# Side-chain replacements in a nanobody against a DUF4248 protein

The target is a DUF4248 domain-containing protein from Bacteroidales.

Target sequence: MKTETTATSVNPKEMPETANSTRIQTYSKSQLATLYLPHIQSASARRTLRSWIAQNTELQAALAQTGYSEKAILLTPAQVGLFFKFLGEP

Starting nanobody, numbered sequentially along its chain: EVKLVESGGGLVQPGGSLRLSCAASGFTDRIINMGWYRQTPGKQRDLVADIFDTGGTDYGDSVKGRFTISRDNTKNTVYLQMNSLKPEDTAVYYCAAYALDGRIKAYWGQGTQVTVSS

In silico complex, binder last:
Amino acid sequence: MKTETTATSVNPKEMPETANSTRIQTYSKSQLATLYLPHIQSASARRTLRSWIAQNTELQAALAQTGYSEKAILLTPAQVGLFFKFLGEP
Amino acid sequence: EVKLVESGGGLVQPGGSLRLSCAASGFTDRIINMGWYRQTPGKQRDLVADIFDTGGTDYGDSVKGRFTISRDNTKNTVYLQMNSLKPEDTAVYYCAAYALDGRIKAYWGQGTQVTVSS
């Protein structure tokens, strides 16, 4: 659900057509994988997300600058923003 | 119209082999990866094998060494060679394609049943 930081010029609830963009915020890796891959078992979704990272050298380089660790459970909002930039919003 | 068409499922005895095919058509965006997922009743879909447009592959742990995914880029078709089949491989197998059009979008086939039983 969007927060009030969005520019809501016309209507309040409208929408929802993906006009309901995913907010950049802290997510766990499991939460982020499920956002991209909602029909898939969680461990498989995380594995697929890892493969998308492994095949995208620009995303890898950007994440490296943030101190990204494959072992970390939580992603910072900056890291989440990089996923959205290089893979698109879920 | 985007379509994924699976074929090759069926009934086979333990130890047997099957080859699944998935032909993709109607895509106007780049397909980043295609692969196979399987599902048993009451459970979510589980990764079997993936192949990327770069040639990279990935496999679920339970199928490594028995299944091989390959791709014919000239036809946007992926294949899954399934060898040494076991009863626990029984499932509906779904083809998936992931294309990037501002965001990653998933496309799914109808599924094909694979049954491994005496």
């Amino acid at each position: 659900m969007k927060t009030e930081t969005t520019a809501t010029s016309v209507n309040p609830k409208e929408m929802p057509e993906t006009a309901n963009s995913t907010r950049i915020q802290t997510y766990s890796k499991s939460q982020l994988a499920t956002l991209y891959l909602p029909h898939i078992q969680s461990a498989s979704a995380r594995r697929t997300l890892r493969s998308w990272i492994a095949q995208n050298t620009e995303l890898q380089a950007a994440l490296a600058q943030t101190g990204y660790s494959e072992k970390a459970i939580l992603l910072t909002p900056a890291q989440v923003g990089l996923f959205f930039k290089f893979l698109g919003e879920p | 119209e985007v379509k994924l068409v699976e074929s090759g499922g069926g009934l086979v005895q333990p130890g047997g082999s099957l080859r699944l095919s998935c032909a993709a058509s109607g895509f106007t965006d780049r397909i980043i990866n295609m692969g196979w997922y399987r599902q048993t009743p009451g459970k979510q879909r589980d990764l079997v094998a993936d192949i990327f447009d770069t040639g990279g592959t990935d496999y679920g742990d339970s199928v490594k060494g028995r299944f091989t995914i390959s791709r014919d880029n000239t036809k946007n078709t992926v294949y899954l060679q399934m060898n040494s089949l076991k009863p626990e491989d029984t499932a509906v197998y779904y083809c998936a394609a992931y294309a990037l059009d501002g965001r990653i979008k998933a496309y799914w086939g109808q599924g094909t049943q694979v049954t491994v039983s005496s």

None of these binders has been made or assayed, so every structure and every effect on binding is a prediction.

## CDR3 and the neighbouring loops

The first mutant carries Y98V. In the starting design, Tyr98 of the binder's CDR3 rests against target Leu37 and Trp52. Predicted binding is reduced. Valine still reaches the tryptophan but loses the leucine, which suggests that a short side chain cannot span this hydrophobic patch. The starting sequence remains the working design, against which each mutant is compared.

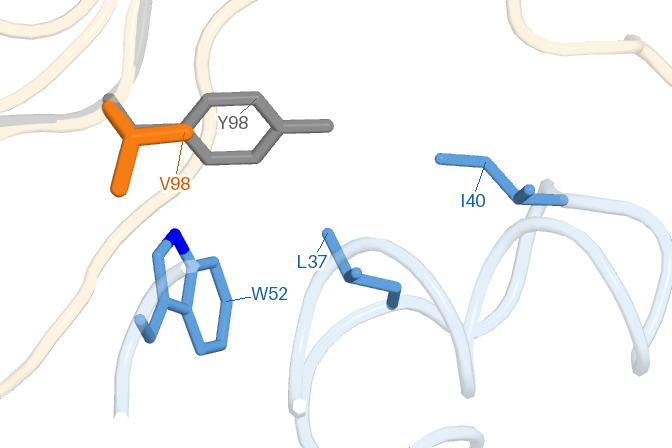
Y98V beside target Leu37, Ile40 and Trp52, with the old side chain in gray, the new one in orange and target residues in blue. Each close-up shows one of several predicted models, with close polar atoms joined by dashes; the discussion ignores those that don't recur across predictions.

Y98E puts a carboxylate in place of the same ring, next to target Leu37 and Trp52. The predicted effect is strongly negative. No reliable arrangement of the complex emerges, probably because a charge is costly to bury among nonpolar side chains.

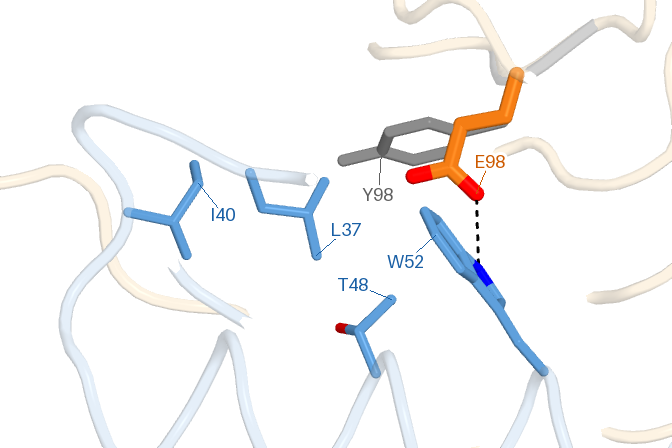
Y98E with target Leu37, Ile40, Thr48 and Trp52.

N33I+F52W+R103N alters all three CDRs. Binder Asn33 hydrogen-bonds to target Trp52, and binder Phe52 lies against target Ser51, Trp52 and Gln55. Binder Arg103 covers target Gly88 and bonds to the backbone of Pro90. This mutant scores far below the working design. Its placement on the target is uncertain, and the loss cannot be assigned to any one replacement.

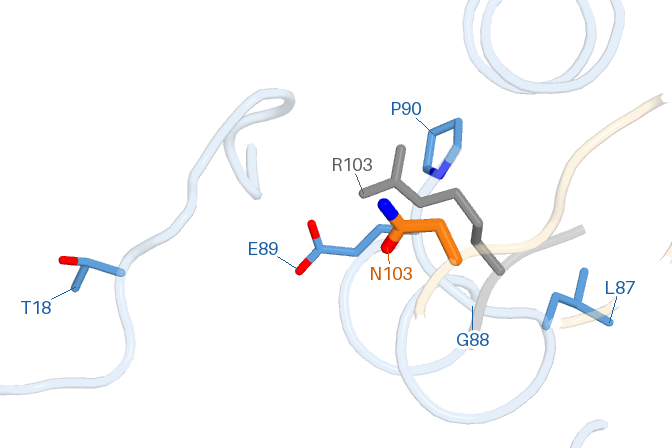
R103N near target Leu87, Gly88, Glu89 and Pro90.

D58K reverses a charge in CDR2, where Asp58 forms a salt bridge with target Arg47 and a hydrogen bond with target Ser51. Predicted binding is reduced. The lysine only grazes the serine, although binder Leu47 gains contact with target Ser44. The likely cost is the exchange of an ion pair for a positive charge near an arginine.

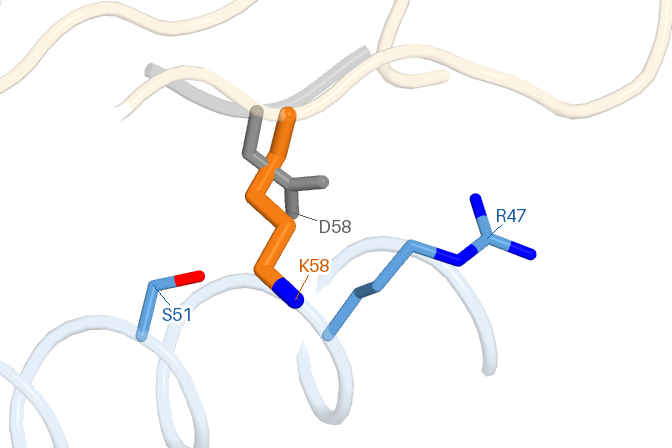
D58K with target Arg47 and Ser51.

Next comes Y59N+Y98W+R103S. Binder Tyr59 bonds through its backbone to target Arg47, binder Tyr98 spans target Leu37 and Trp52, and binder Arg103 meets target Gly88 and Pro90. Predicted binding is essentially unchanged, and the replacements are not kept. Asn59 preserves the backbone bond and Trp98 the packing, while Ser103 only brushes target Gly88 and Glu89. The framework gains contacts with target His39 and Ser44. Position 98 appears to accept another aromatic ring, though gains and losses may cancel here.

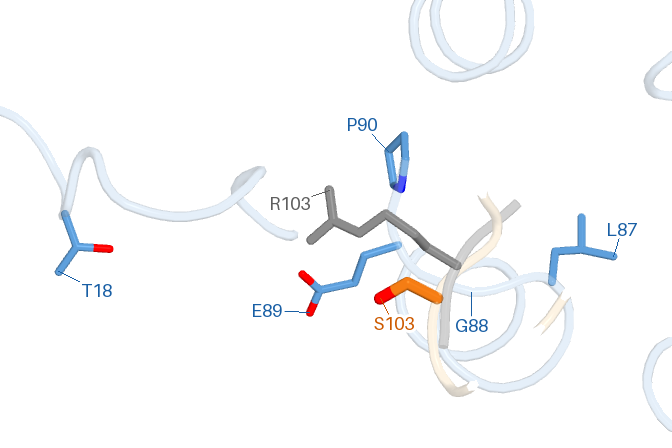
R103S beside target Leu87, Gly88, Glu89 and Pro90.

## The target helix around Ser51 and the C-terminal segment

F52M replaces the binder ring that lies on target Ser51, Trp52 and Gln55. Predicted binding is improved, and this mutant becomes the working design. Methionine keeps contact with the serine and glutamine as the binder shifts. Binder Asn33 moves its hydrogen bond from target Trp52 to Ser51, and the backbones of binder Ile32 and Arg45 bond to target Gln55 and His39, respectively. The benefit may come from this resettling as much as from the methionine's own contacts.

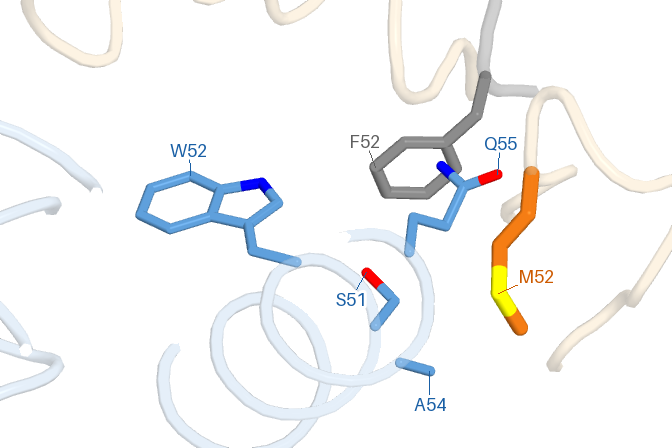
F52M against target Ser51, Trp52, Ala54 and Gln55.

D50N+D58F+A106Y exchanges two acidic residues and an alanine. Binder Asp50 now hydrogen-bonds to target Ser51, binder Asp58 pairs with target Arg47 and Arg50, and binder Ala106 has no consistent partner. The mutant scores far below the working design. In a shifted complex, Phe58 lies on target Arg50, Ser51 and Ala54, Asn50 and Tyr106 make only glancing contacts, and binder Met52 leaves target Ser51. Loss of the salt bridges is a plausible cause, consistent with D58K, but it is not isolated.

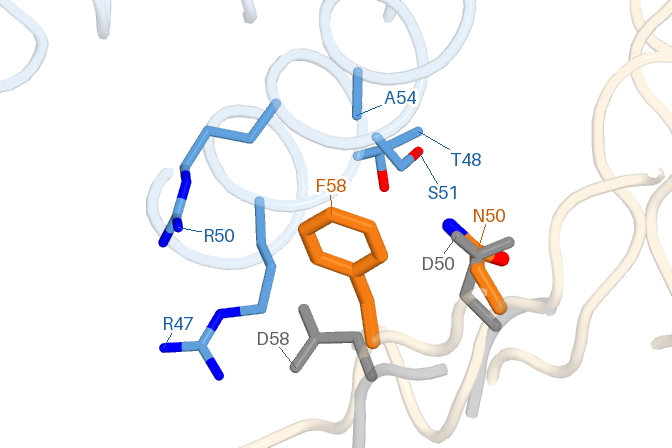
D58F and D50N with target Arg47, Thr48, Arg50, Ser51 and Ala54.

I32F+Y98M+R103Y involves CDR1 and CDR3. Binder Ile32 touches target Trp52 and bonds through its backbone to Gln55. Binder Tyr98 contacts target Leu37, Thr48 and Trp52, and binder Arg103 bonds to the target backbone at Glu89 and Pro90. Predicted binding is greatly reduced. All three new side chains find packing partners, but those hydrogen bonds disappear. The binder also moves, losing two bonds to target Ser51 and the salt bridge to target Arg50. Packing apparently fails to make up for the lost polar contacts.

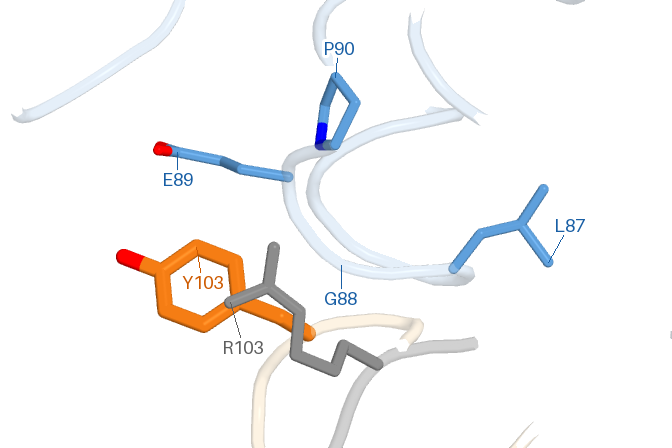
R103Y alongside target Leu87, Gly88, Glu89 and Pro90.

In R30S+N33L+I104F, the outgoing Arg30 skims target Gln55 and Asn33 bonds to target Ser51. Binder Ile104 sits against target Trp52 and Leu87, pairing its backbone with that of the leucine. The predicted effect is strongly negative. The complex cannot be modelled with confidence, so contacts offer no explanation, although crowding at position 104 is one possibility.

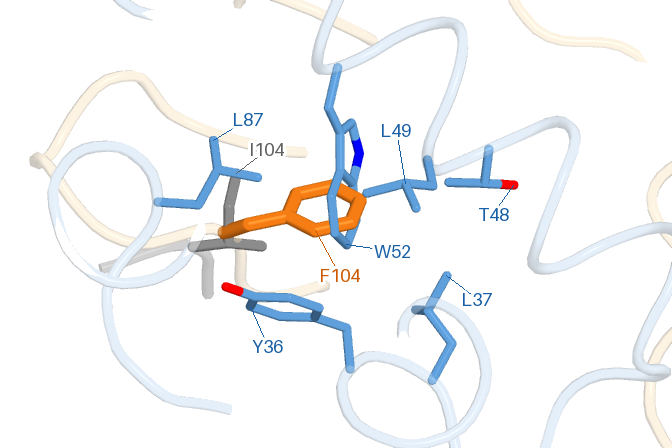
I104F laid onto the working design's pose, among target Tyr36, Leu37, Thr48, Leu49, Trp52 and Leu87.

T54Y replaces a CDR2 threonine that hydrogen-bonds to target Gln55. The mutant scores about level with the working design and is not carried forward. Tyrosine makes only slight contact with the glutamine, so the threonine's bond seems to contribute little.

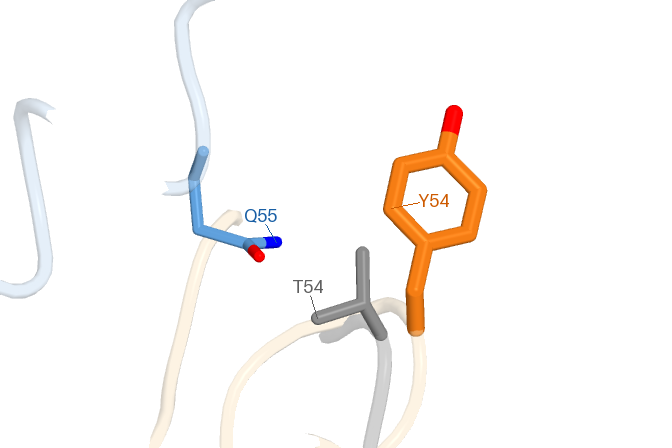
T54Y next to target Gln55.

G102H adds a side chain in CDR3, where glycine lies just within reach of target Leu87 and Gly88. Predicted binding is effectively unchanged, and glycine stays. Histidine makes the same marginal contacts, as would be expected at the rim of the interface.

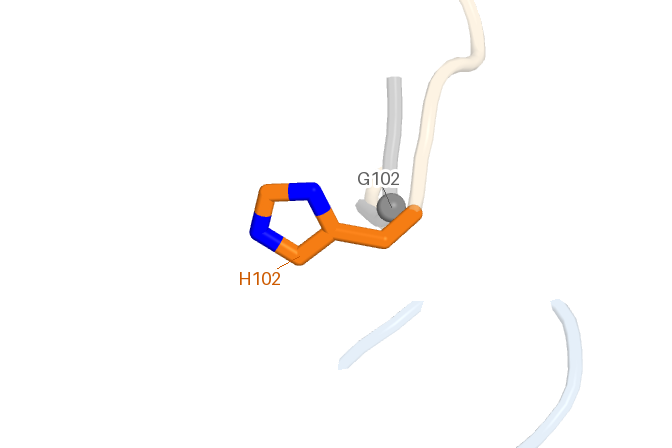
G102H, with no target residue close enough to be drawn.

I104W changes only the binder isoleucine that fits against target Trp52 and Leu87 and shares a backbone bond with the latter. Predicted binding is sharply reduced. No dependable bound structure is obtained. The indole is probably too large for this site, a reading that also fits the mutant containing I104F.

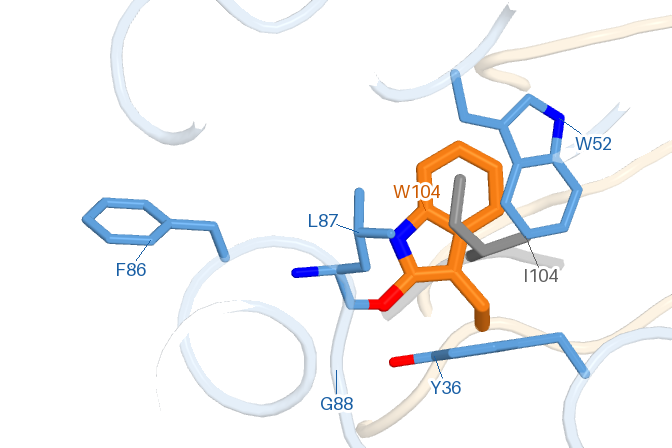
I104W among target Tyr36, Trp52, Phe86, Leu87 and Gly88.

## Target Gln55 and its surroundings

N33Q lengthens by one methylene the CDR1 amide that bonds to target Ser51. The predicted effect is positive, and N33Q joins F52M in the working design. The binder shifts so that Gln33 lies against the serine and hydrogen-bonds to target Gln55. The extra reach probably suits the distance to this helix.

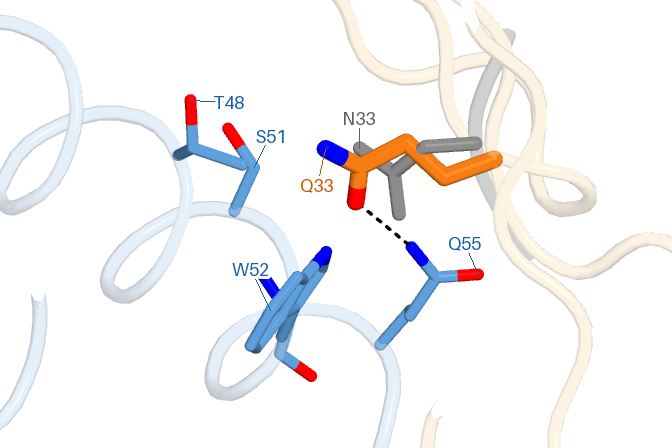
N33Q with target Thr48, Ser51, Trp52 and Gln55.

T54W returns to binder Thr54, which now has only a faint contact with target Gln55. This mutant scores below the working design. Tryptophan does settle on the glutamine, but binder Asp50 and Met52 both lose their contacts with target Ser51. Since tyrosine is tolerated here in the previous working design, the larger indole may be what disturbs its neighbours.

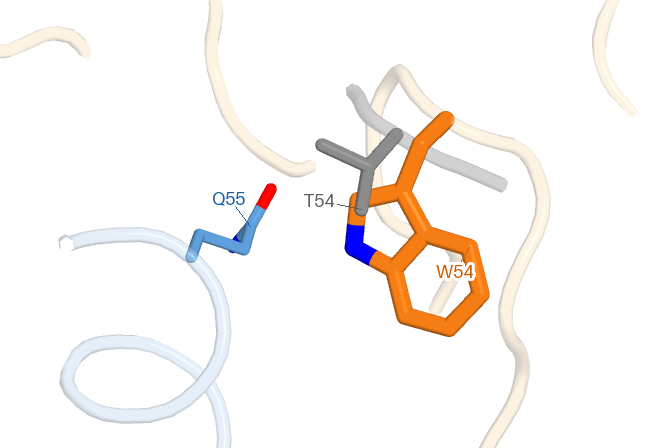
T54W beside target Gln55.

M52W+D53L+Y98F combines replacements in CDR2 and CDR3. Binder Met52 contacts target Ser51 and Gln55, the backbone of binder Asp53 bonds to that glutamine, and binder Tyr98 covers target Leu37, Thr48 and Trp52. Predicted binding is improved, and all three enter the working design. Binder Trp52 extends the packing to target Ala54, Leu53 and Phe98 keep their predecessors' contacts, and binder Thr54 closes onto target Gln55. Broader coverage of the helix may help, as may removal of a charge or a hydroxyl, but these effects cannot be separated.

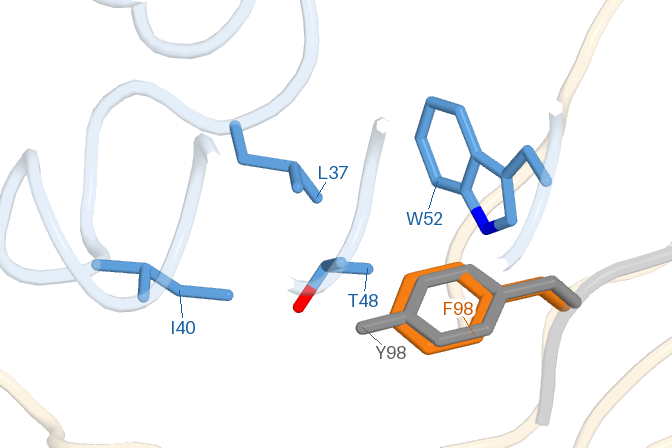
Y98F with target Leu37, Ile40, Thr48 and Trp52.

Q33M exchanges the binder amide that bonds to target Gln55 for a thioether of similar length. The predicted effect is about neutral, so glutamine is retained. Methionine rests on target Ser51 and Trp52, while binder Phe98 loses touch with target Leu37. Packing seems able to stand in for the hydrogen bond, implying that reach matters more here than polarity.

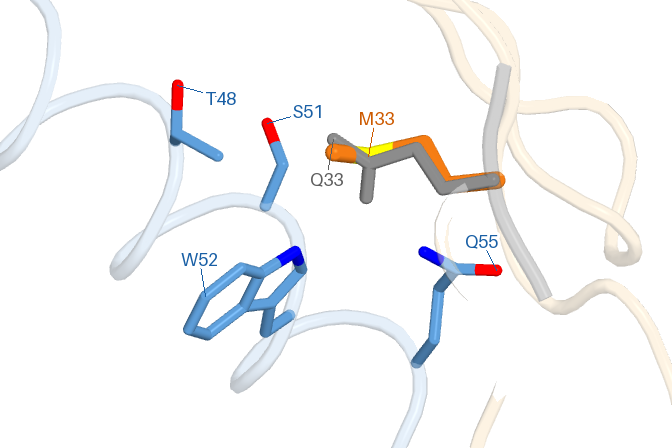
Q33M near target Thr48, Ser51, Trp52 and Gln55.

W52F+L53S+R103K shortens three side chains. Binder Trp52 covers target Ser51, Ala54 and Gln55, and binder Leu53 bonds to the glutamine through its backbone. Binder Arg103 lies on target Gly88 and bonds to the backbone of Glu89 and Pro90. Predicted binding is reduced. Ser53 keeps its bond, but Phe52 misses target Ala54 and Lys103 misses target Pro90. Binder Gln33 gains a bond to target Ser51, whereas binder Thr54 and Asp58 release target Gln55 and Arg50, respectively. Several small losses probably add up.

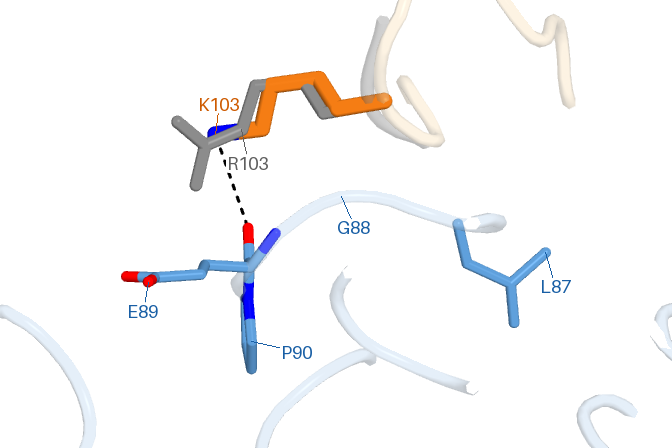
R103K with target Leu87, Gly88, Glu89 and Pro90.

## The interface as a whole

The best design of the series carries N33Q+F52W+D53L+Y98F. Its predicted binding is greatly improved over the start, and its interface is modelled with confidence.

Final sequence: EVKLVESGGGLVQPGGSLRLSCAASGFTDRIIQMGWYRQTPGKQRDLVADIWLTGGTDYGDSVKGRFTISRDNTKNTVYLQMNSLKPEDTAVYYCAAFALDGRIKAYWGQGTQVTVSS

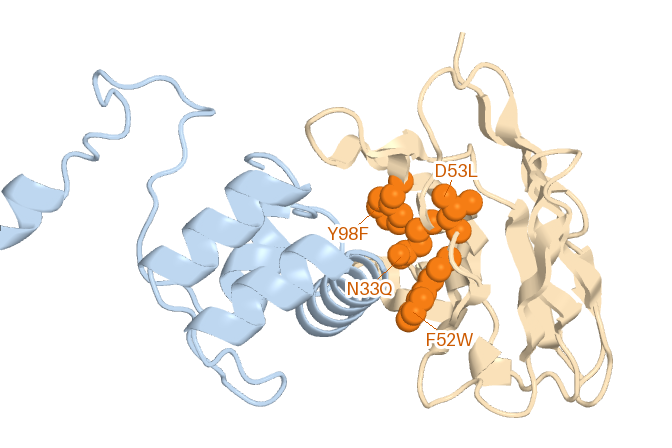
The final complex, with the target in pale blue, the binder in pale orange and side chains that differ from the start as orange spheres.

The predictions favor a binder that fits the hydrophobic surface formed by target Leu37, Trp52 and Leu87, using an aromatic ring at binder position 98 and isoleucine at 104. They also favor keeping the acidic residues, with binder Asp58 facing target Arg47 and Arg50 and binder Asp50 bonding to target Ser51, although only Asp58 is varied alone.

Along the target helix from Ser51 to Gln55, the preference is for a long, unbranched side chain at binder position 33, either glutamine or methionine. At binder position 52, methionine scores above phenylalanine, and tryptophan belongs to the best combination. Binder Arg103 contacts the target's C-terminus, though serine is tolerated in one combination. Framework residues Tyr37, Gln44 and Trp108 gather around target Ile40, but they are never varied, so their contribution is unknown.

The predictions disfavor a small or acidic residue at binder position 98, a positive charge at 58, and tryptophan at 104 or 54. Added bulk appears useful only where the surrounding hydrogen bonds and salt bridges survive it.